# Substitutions in a minibinder against 7,8-dihydroneopterin aldolase

The target was 7,8-dihydroneopterin aldolase from a Bacteroidia bacterium.

Target sequence: MGEILIEGMRYHAYHGCYEEEAIVGNDYEVDLRMRCDTRRAEESDDVSDSVNYQIAYQLVSEQMAVRSHILEHVGRRILDALFKEFPLLHWAEVKVKKLSPAMGGVVGATCVVLSFGRERQTAD

Starting minibinder, 63 residues: SKAELAARLRNLLRNFPRRVEHMQEEFRRRGGGSDEDEDEEEFRDFMRRFVRAAMKLLRKILQ

In silico complex, binder last:
Amino acid sequence: MGEILIEGMRYHAYHGCYEEEAIVGNDYEVDLRMRCDTRRAEESDDVSDSVNYQIAYQLVSEQMAVRSHILEHVGRRILDALFKEFPLLHWAEVKVKKLSPAMGGVVGATCVVLSFGRERQTAD
Amino acid sequence: SKAELAARLRNLLRNFPRRVEHMQEEFRRRGGGSDEDEDEEEFRDFMRRFVRAAMKLLRKILQ
């Protein structure tokens, strides 16, 4: 079982409940962790035997372009898209960070972390 | 709280240039021609919404 990460994906996006957030947006950072059996790709040197992170990045970008009010909804859409695209994908975790959130004080980010895993296929 | 309202106004002002850059890129991607009047009206509508949102926050801060 291997792990493939995409870290520090930056977006300007329009999520959030405040009216002004839909007008001018905010900066976001997204991290993605994906687990799949990489043993075949380790031998074949063929990206089709693994989870193609260029495609995963495209899927994240597409979901970040669709506005939601809460980041839990954004994170769920990202996970749904990944698991639909990648049958090999066993487990994934997405972190969606709203940078410099308007909370009154100085806060670097608010972050929603969601994960999902397929049912186990075979033990042993 | 007034501190939260001030942070919202600060974020609105900070993100304004990023939104303008995004709109300008989008207008250039569409090209010139018959759509220029629509691009100008879209920008004016954005400016009206921006000013209205800023004034709402400012009024709440000053109350």
């Amino acid at each position: 079982m291997g792990e493939i990460l995409i870290e520090g994906m930056r977006y300007h996006a329009y999520h959030g409940c405040y009216e002004e957030e839909a007008i001018v947006g905010n900066d976001y950072e997204v991290d993605l962790r994906m687990r799949c059996d990489t043993r075949r790709a380790e031998e074949s040197d063929d990206v089709s035997d693994s989870v193609n992170y260029q495609i995963a990045y495209q899927l994240v970008s597409e979901q970040m372009a669709v506005r939601s009010h809460i980041l839990e909804h954004v994170g769920r859409r990202i996970l749904d898209a990944l698991f639909k695209e990648f049958p090999l994908l066993h487990w994934a975790e997405v972190k969606v960070k709203k940078l410099s959130p308007a909370m009154g004080g100085v806060v670097g980010a608010t972050c929603v972390v969601l994960s999902f895993g397929r049912e186990r296929q075979t033990a042993d | 709280s007034k501190a939260e309202l001030a942070a919202r106004l600060r974020n609105l002002l900070r993100n304004f240039p990023r939104r303008v850059e995004h709109m300008q890129e989008e207008f250039r991607r569409r090209g010139g021609g018959s759509d220029e009047d629509e691009d100008e009206e879209e920008f004016r509508d954005f400016m009206r919404r921006f000013v209205r949102a800023a004034m709402k926050l400012l009024r709440k801060i000053l109350q």

All structures and binding outcomes here are computed predictions, with no measurements behind them.

## R49->W and L57->N

R49->W with L57->N presumably made the binder far inferior to the starting template. In helix 2, R49 had rested against target I23, and L57 had grazed target E20. The variant could not be placed reliably on the target, so its contacts offered no explanation.

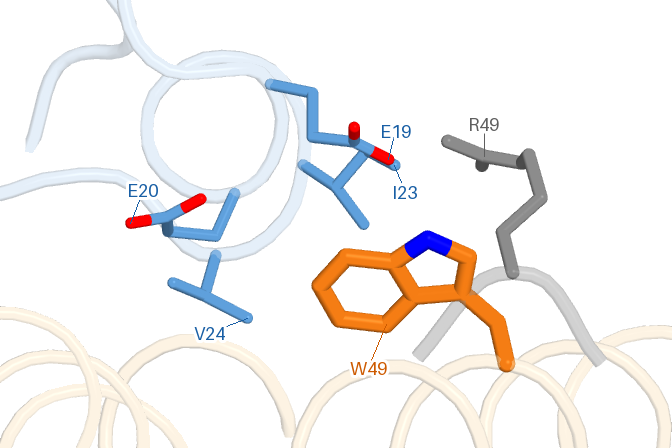
R49->W near target E19, E20, I23 and V24, with the old side chain gray, the new one orange and target residues blue. Dashes in these pictures mark polar contacts in a single prediction; the text goes by what most predictions agree on, which may be fewer bonds.

## L12->K and F16->M

Following L12->K and F16->M, the complex was predicted to be much less stable. Both helix 1 residues had met target V24, F16 only marginally, and the variant had no dependable binding mode. A charged lysine against valine may have been costly, although its effect was not isolated.

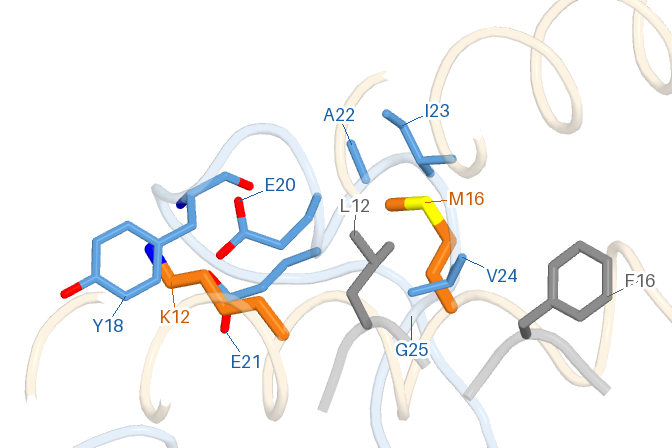
L12->K and F16->M, laid onto the template's pose near target E20 and V24.

## R19->K and A53->R

Judged against the template, R19->K with A53->R improved predicted binding, and both were carried forward. In helix 2, A53 had scarcely reached the target. R53 lay against target I23 and formed salt bridges with target E19 and E20, while binder K56 lost its bridge to that E19. In helix 1, K19 still met target Y14 and V24 but lacked arginine's hydrogen bond to the target I23 backbone. The new charge pairing was the likelier source of the gain.

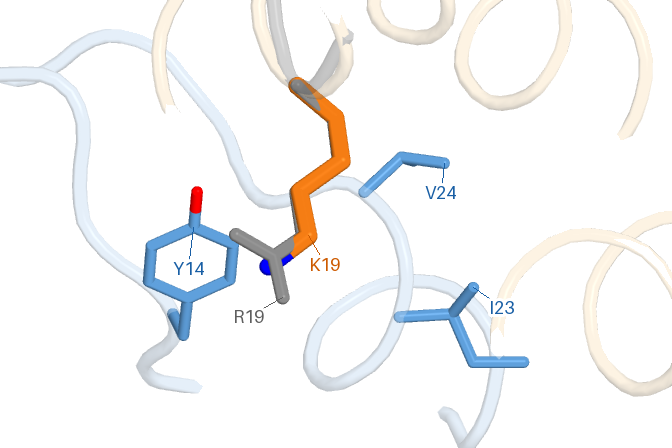
R19->K beside target Y14, I23 and V24.

## E4->F and K19->A

The variant with E4->F and K19->A was computed to be beneficial and became the template. Early in helix 1, F4 traded glutamate's hydrogen bond to target Y18 for packing across target Y18, A102 and M103, a largely nonpolar patch suited to an aromatic ring. A19 kept target V24 but left target Y14, against which binder H22 now packed. Either substitution could have supplied the benefit.

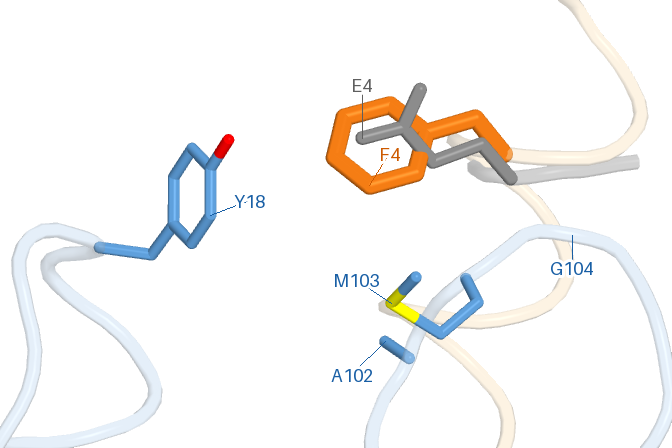
E4->F beside target Y18, A102 and M103.

## A7->V and R53->E

The predicted affinity with A7->V and R53->E trailed the template's by a wide margin. V7, in helix 1, retained alanine's contacts with target A102 and G104. E53 lost the salt bridges and put a negative charge near target E20, suggesting repulsion as a cause.

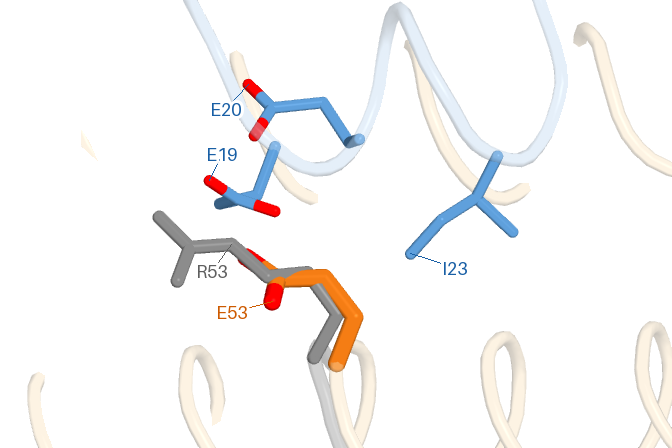
R53->E beside target E19, E20 and I23.

## N15->S and F46->L

N15->S with F46->L presumably left the binder inferior to the template. Midway along helix 1, S15 preserved the hydrogen bond to the target G25 backbone but no longer packed against target H12 or G25. In helix 2, L46 kept target I23, while both it and binder F50 lost target V24. The smaller side chains probably covered this surface less fully.

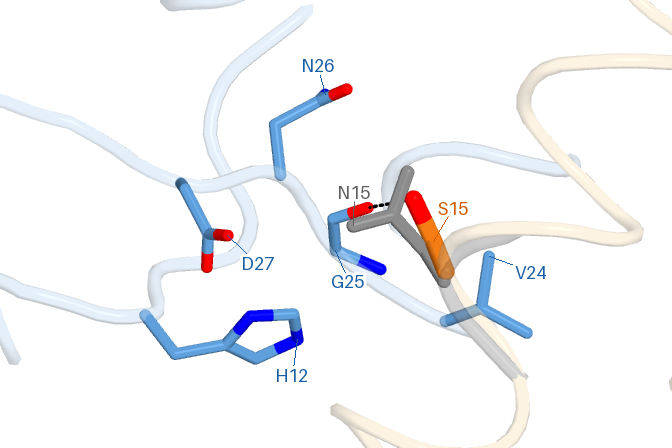
N15->S beside target H12, V24 and G25.

## A19->L and R53->Y

After A19->L and R53->Y, the modelled complex was far less stable. No trustworthy arrangement emerged. Tyrosine could not reproduce arginine's salt bridges to target E19 and E20, and leucine may have fitted poorly where alanine had met target V24.

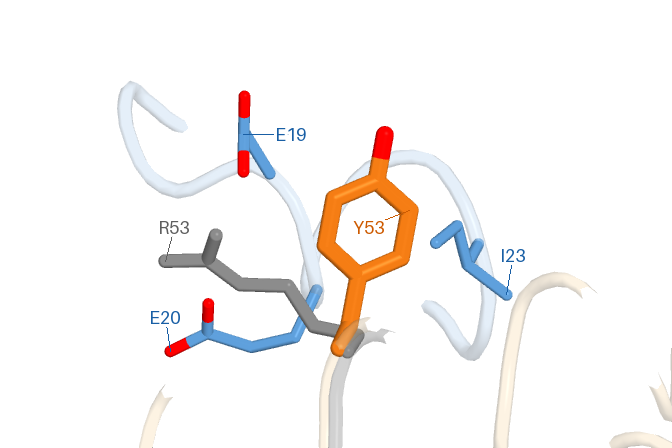
R53->Y near target E19, E20 and I23.

## R14->L and A19->I

Relative to the template, R14->L with A19->I greatly diminished predicted binding. In helix 1, R14 had only brushed target S100, and L14 made no lasting contact. I19 still met target V24, but binder N15 lost its packing against target H12 and G25 and its backbone hydrogen bond. The branched isoleucine, a helical turn away, may have displaced it.

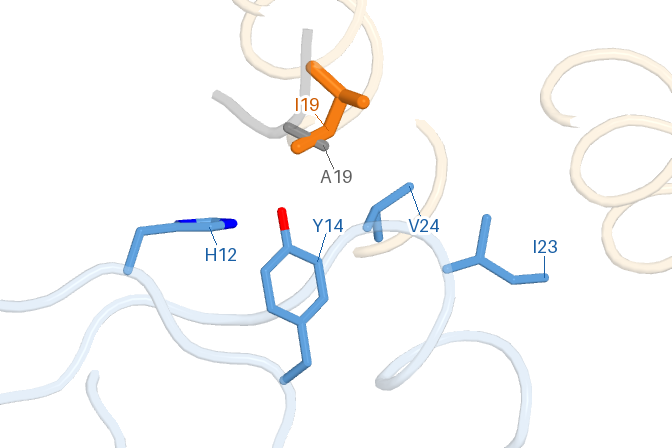
A19->I beside target H12, Y14, I23 and V24.

## N11->S and L57->H

The computed verdict on N11->S with L57->H was strongly detrimental. S11, in helix 1, gave up a hydrogen bond to the target S100 backbone. H57 gained packing against target E19, E20 and I23 and hydrogen bonds to that E20, while binder L12 and F46 lost target E20 and I23, respectively. These mixed changes did not clearly explain so large a decline.

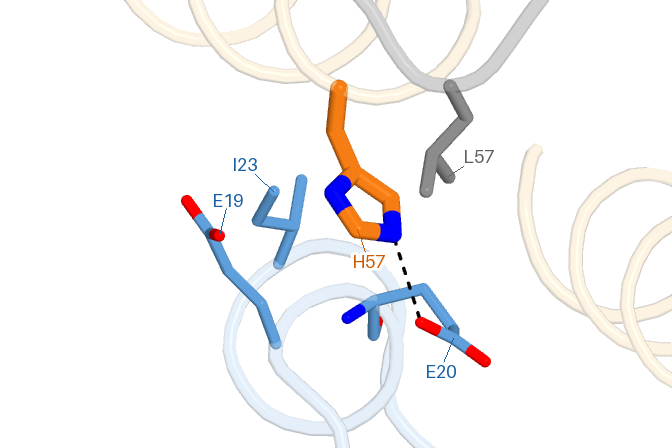
L57->H near target E19, E20 and I23, with the old binder laid onto the new pose.

## N15->K and R53->V

The affinity expected from N15->K and R53->V fell below the template's. K15 left asparagine's site at target G25 and hydrogen-bonded to target N26 and the backbone of target L99 and S100. V53 retained packing but no salt bridges, although binder K56 regained its bridge to target E19. The new polar contacts apparently did not make up for the old ones.

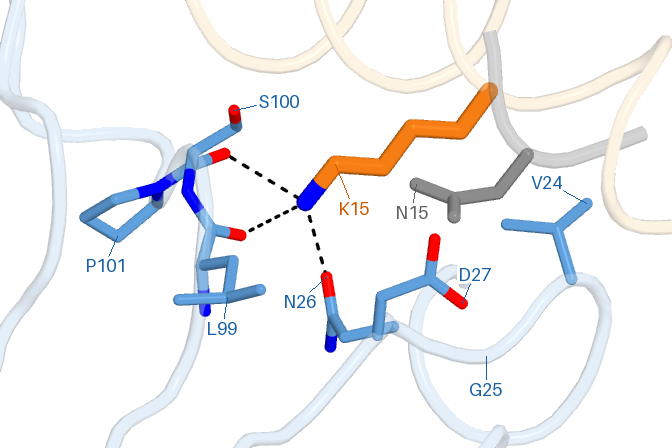
N15->K among target G25, N26, L99 and S100.

## R8->V and H22->M

R8->V with H22->M presumably produced a much poorer binder than the template. R8 had lain against target Y18 and paired with target E20, while H22 had hydrogen-bonded to target Y14. The variant's placement was uncertain, but neither nonpolar replacement could supply those polar interactions along helix 1.

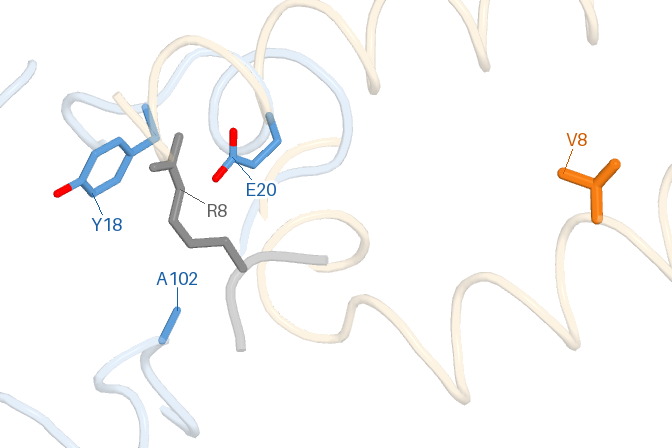
R8->V, laid onto the template's pose near target Y18, E20 and A102.

## R10->K and N15->T

Following R10->K and N15->T, the predicted stability of the complex dropped sharply. Neither residue at binder position 10 engaged the target consistently. T15 kept only target V24, losing target H12 and the hydrogen bond to target G25, and binder F4, A7 and R8 also shed contacts. Threonine was therefore the likelier cause.

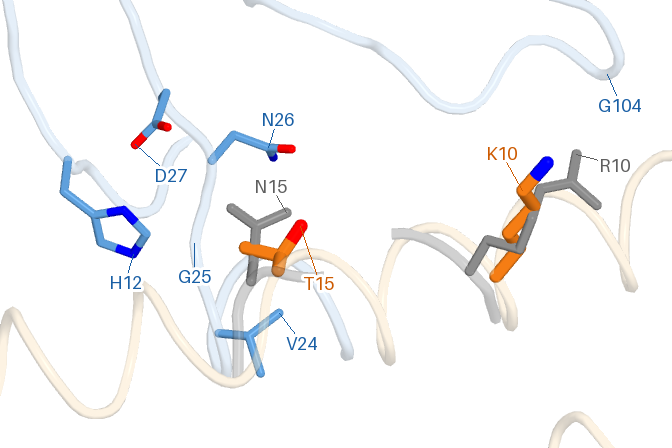
N15->T and R10->K with target H12, V24, G25 and G104.

## L12->W and R18->L

Judged against the template, L12->W with R18->L conferred much weaker modelled binding. W12 met target E20 and V24, as leucine had. Further along helix 1, L18 kept target H12 but lost the salt bridge to target D27. Both the missing charge and tryptophan's bulk could have mattered, since nearby binder R8 also stopped packing against target E20.

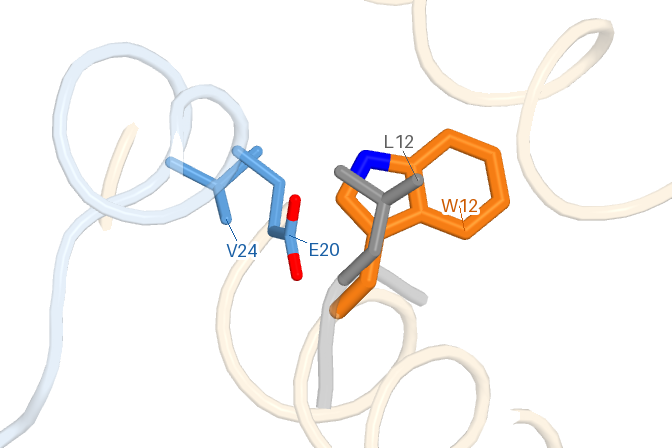
L12->W beside target E20 and V24.

## N15->L and R49->H

The variant with N15->L and R49->H was predicted to be detrimental. H49 preserved the contact with target I23. L15 lay against target V24 and N26, but its side chain could not hydrogen-bond to target G25. A new bond from binder R14 to the target S100 backbone seemingly did not compensate.

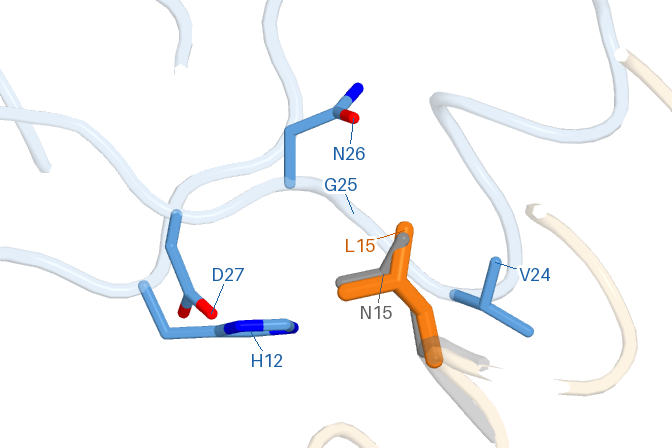
N15->L beside target V24, G25 and N26.

## A3->N and N11->S

The predicted affinity with A3->N and N11->S exceeded the template's, and both were kept. N3, like alanine, only skimmed target G104. S11 again lost the bond to target S100 and just reached target N26 and A102. Binder H22 gained target H12, but had also done so in poorer variants, so the contacts left the improvement unexplained. The result did suggest that L57->H had been the liability when paired with N11->S.

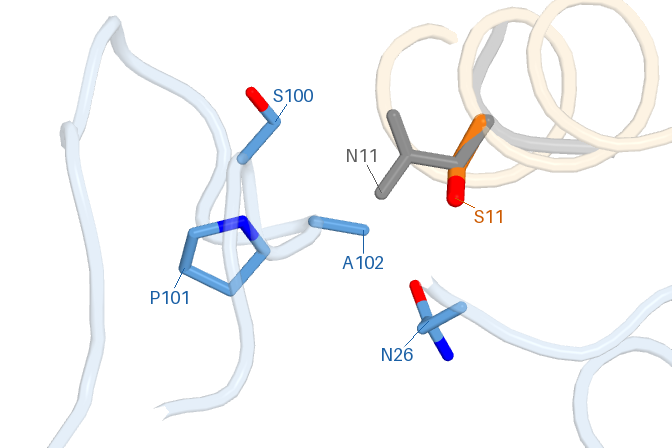
N11->S near target N26, S100 and A102.

## N15->K and A19->K

N15->K with A19->K presumably made the binder far inferior to the new template. K15 again exchanged the hydrogen bond to target G25 for bonds to target N26 and S100. K19 hydrogen-bonded to target Y14, but binder H22 lost its own bond there, and binder F4 lost target Y18. The long lysines may have unseated helix 1.

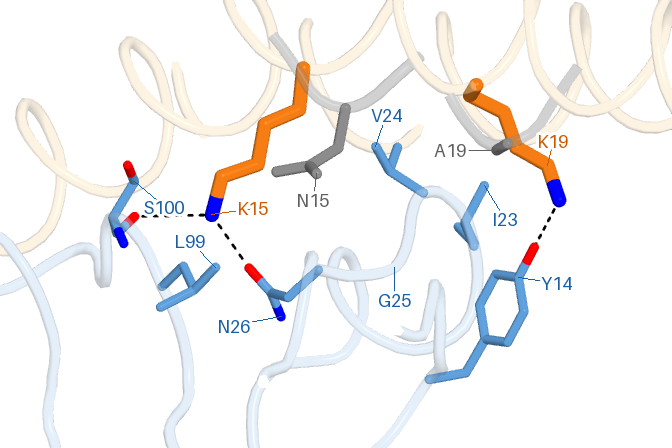
N15->K and A19->K near target Y14, G25, N26 and S100.

## A7->R and R53->L

With A7->R and R53->L, the computed complex was much less stable. R7 kept target G104 but lost target A102, perhaps being too large to sit close to that loop. L53 maintained packing without arginine's salt bridges, and the returning bridge from binder K56 to target E19 was apparently insufficient.

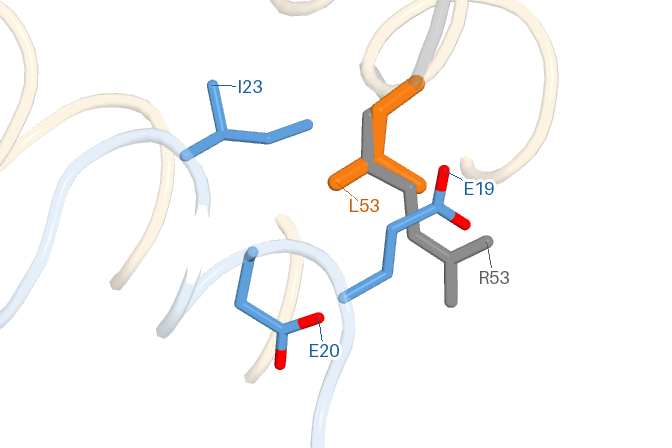
R53->L beside target E19, E20 and I23.

## A3->N, E4->F, N11->S, R19->A and A53->R together

The best design carried these five substitutions. It was predicted to bind far better than the start, with a confidently modelled interface.

Final sequence: SKNFLAARLRSLLRNFPRAVEHMQEEFRRRGGGSDEDEDEEEFRDFMRRFVRRAMKLLRKILQ

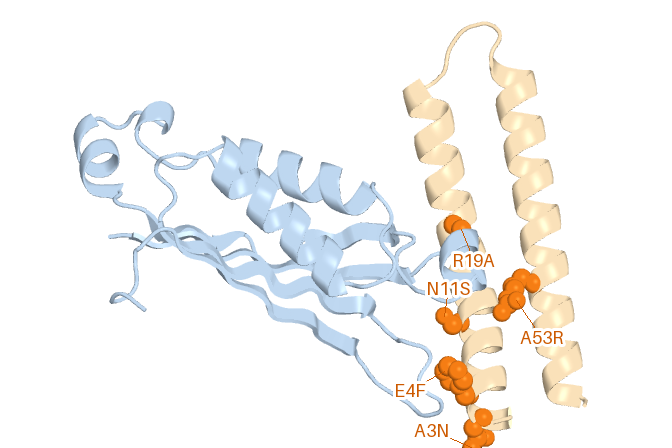
The final complex, with the target pale blue, the binder pale orange and the substituted side chains as orange spheres.

## What the predictions favored

Substitutions came in pairs, so preferences at single positions remained inferences. The predictions favored arginines facing the target's acids: binder R53 at target E19 and E20, R8 at target E20, and R18 at target D27. Every variant that replaced one with a neutral or acidic residue fared worse, even when packing survived.

They also favored nonpolar cover, with binder L12, F46 and F50 around target V24, the long R49 side chain against target I23, and aromatic F4 on target Y18 and M103. Along helix 1, the preferred polar residues were N15, bonded to the target G25 backbone, and H22, bonded to target Y14. All variants with serine, threonine, leucine or lysine at binder position 15 lost ground.

Alanine was favored at binder positions 7 and 19, while N3 and S11 accompanied a gain without a clear structural reason. The predictions argued against enlarging those alanines, putting charge or extra bulk at binder position 12, or adding hydrogen bonds at the expense of established contacts.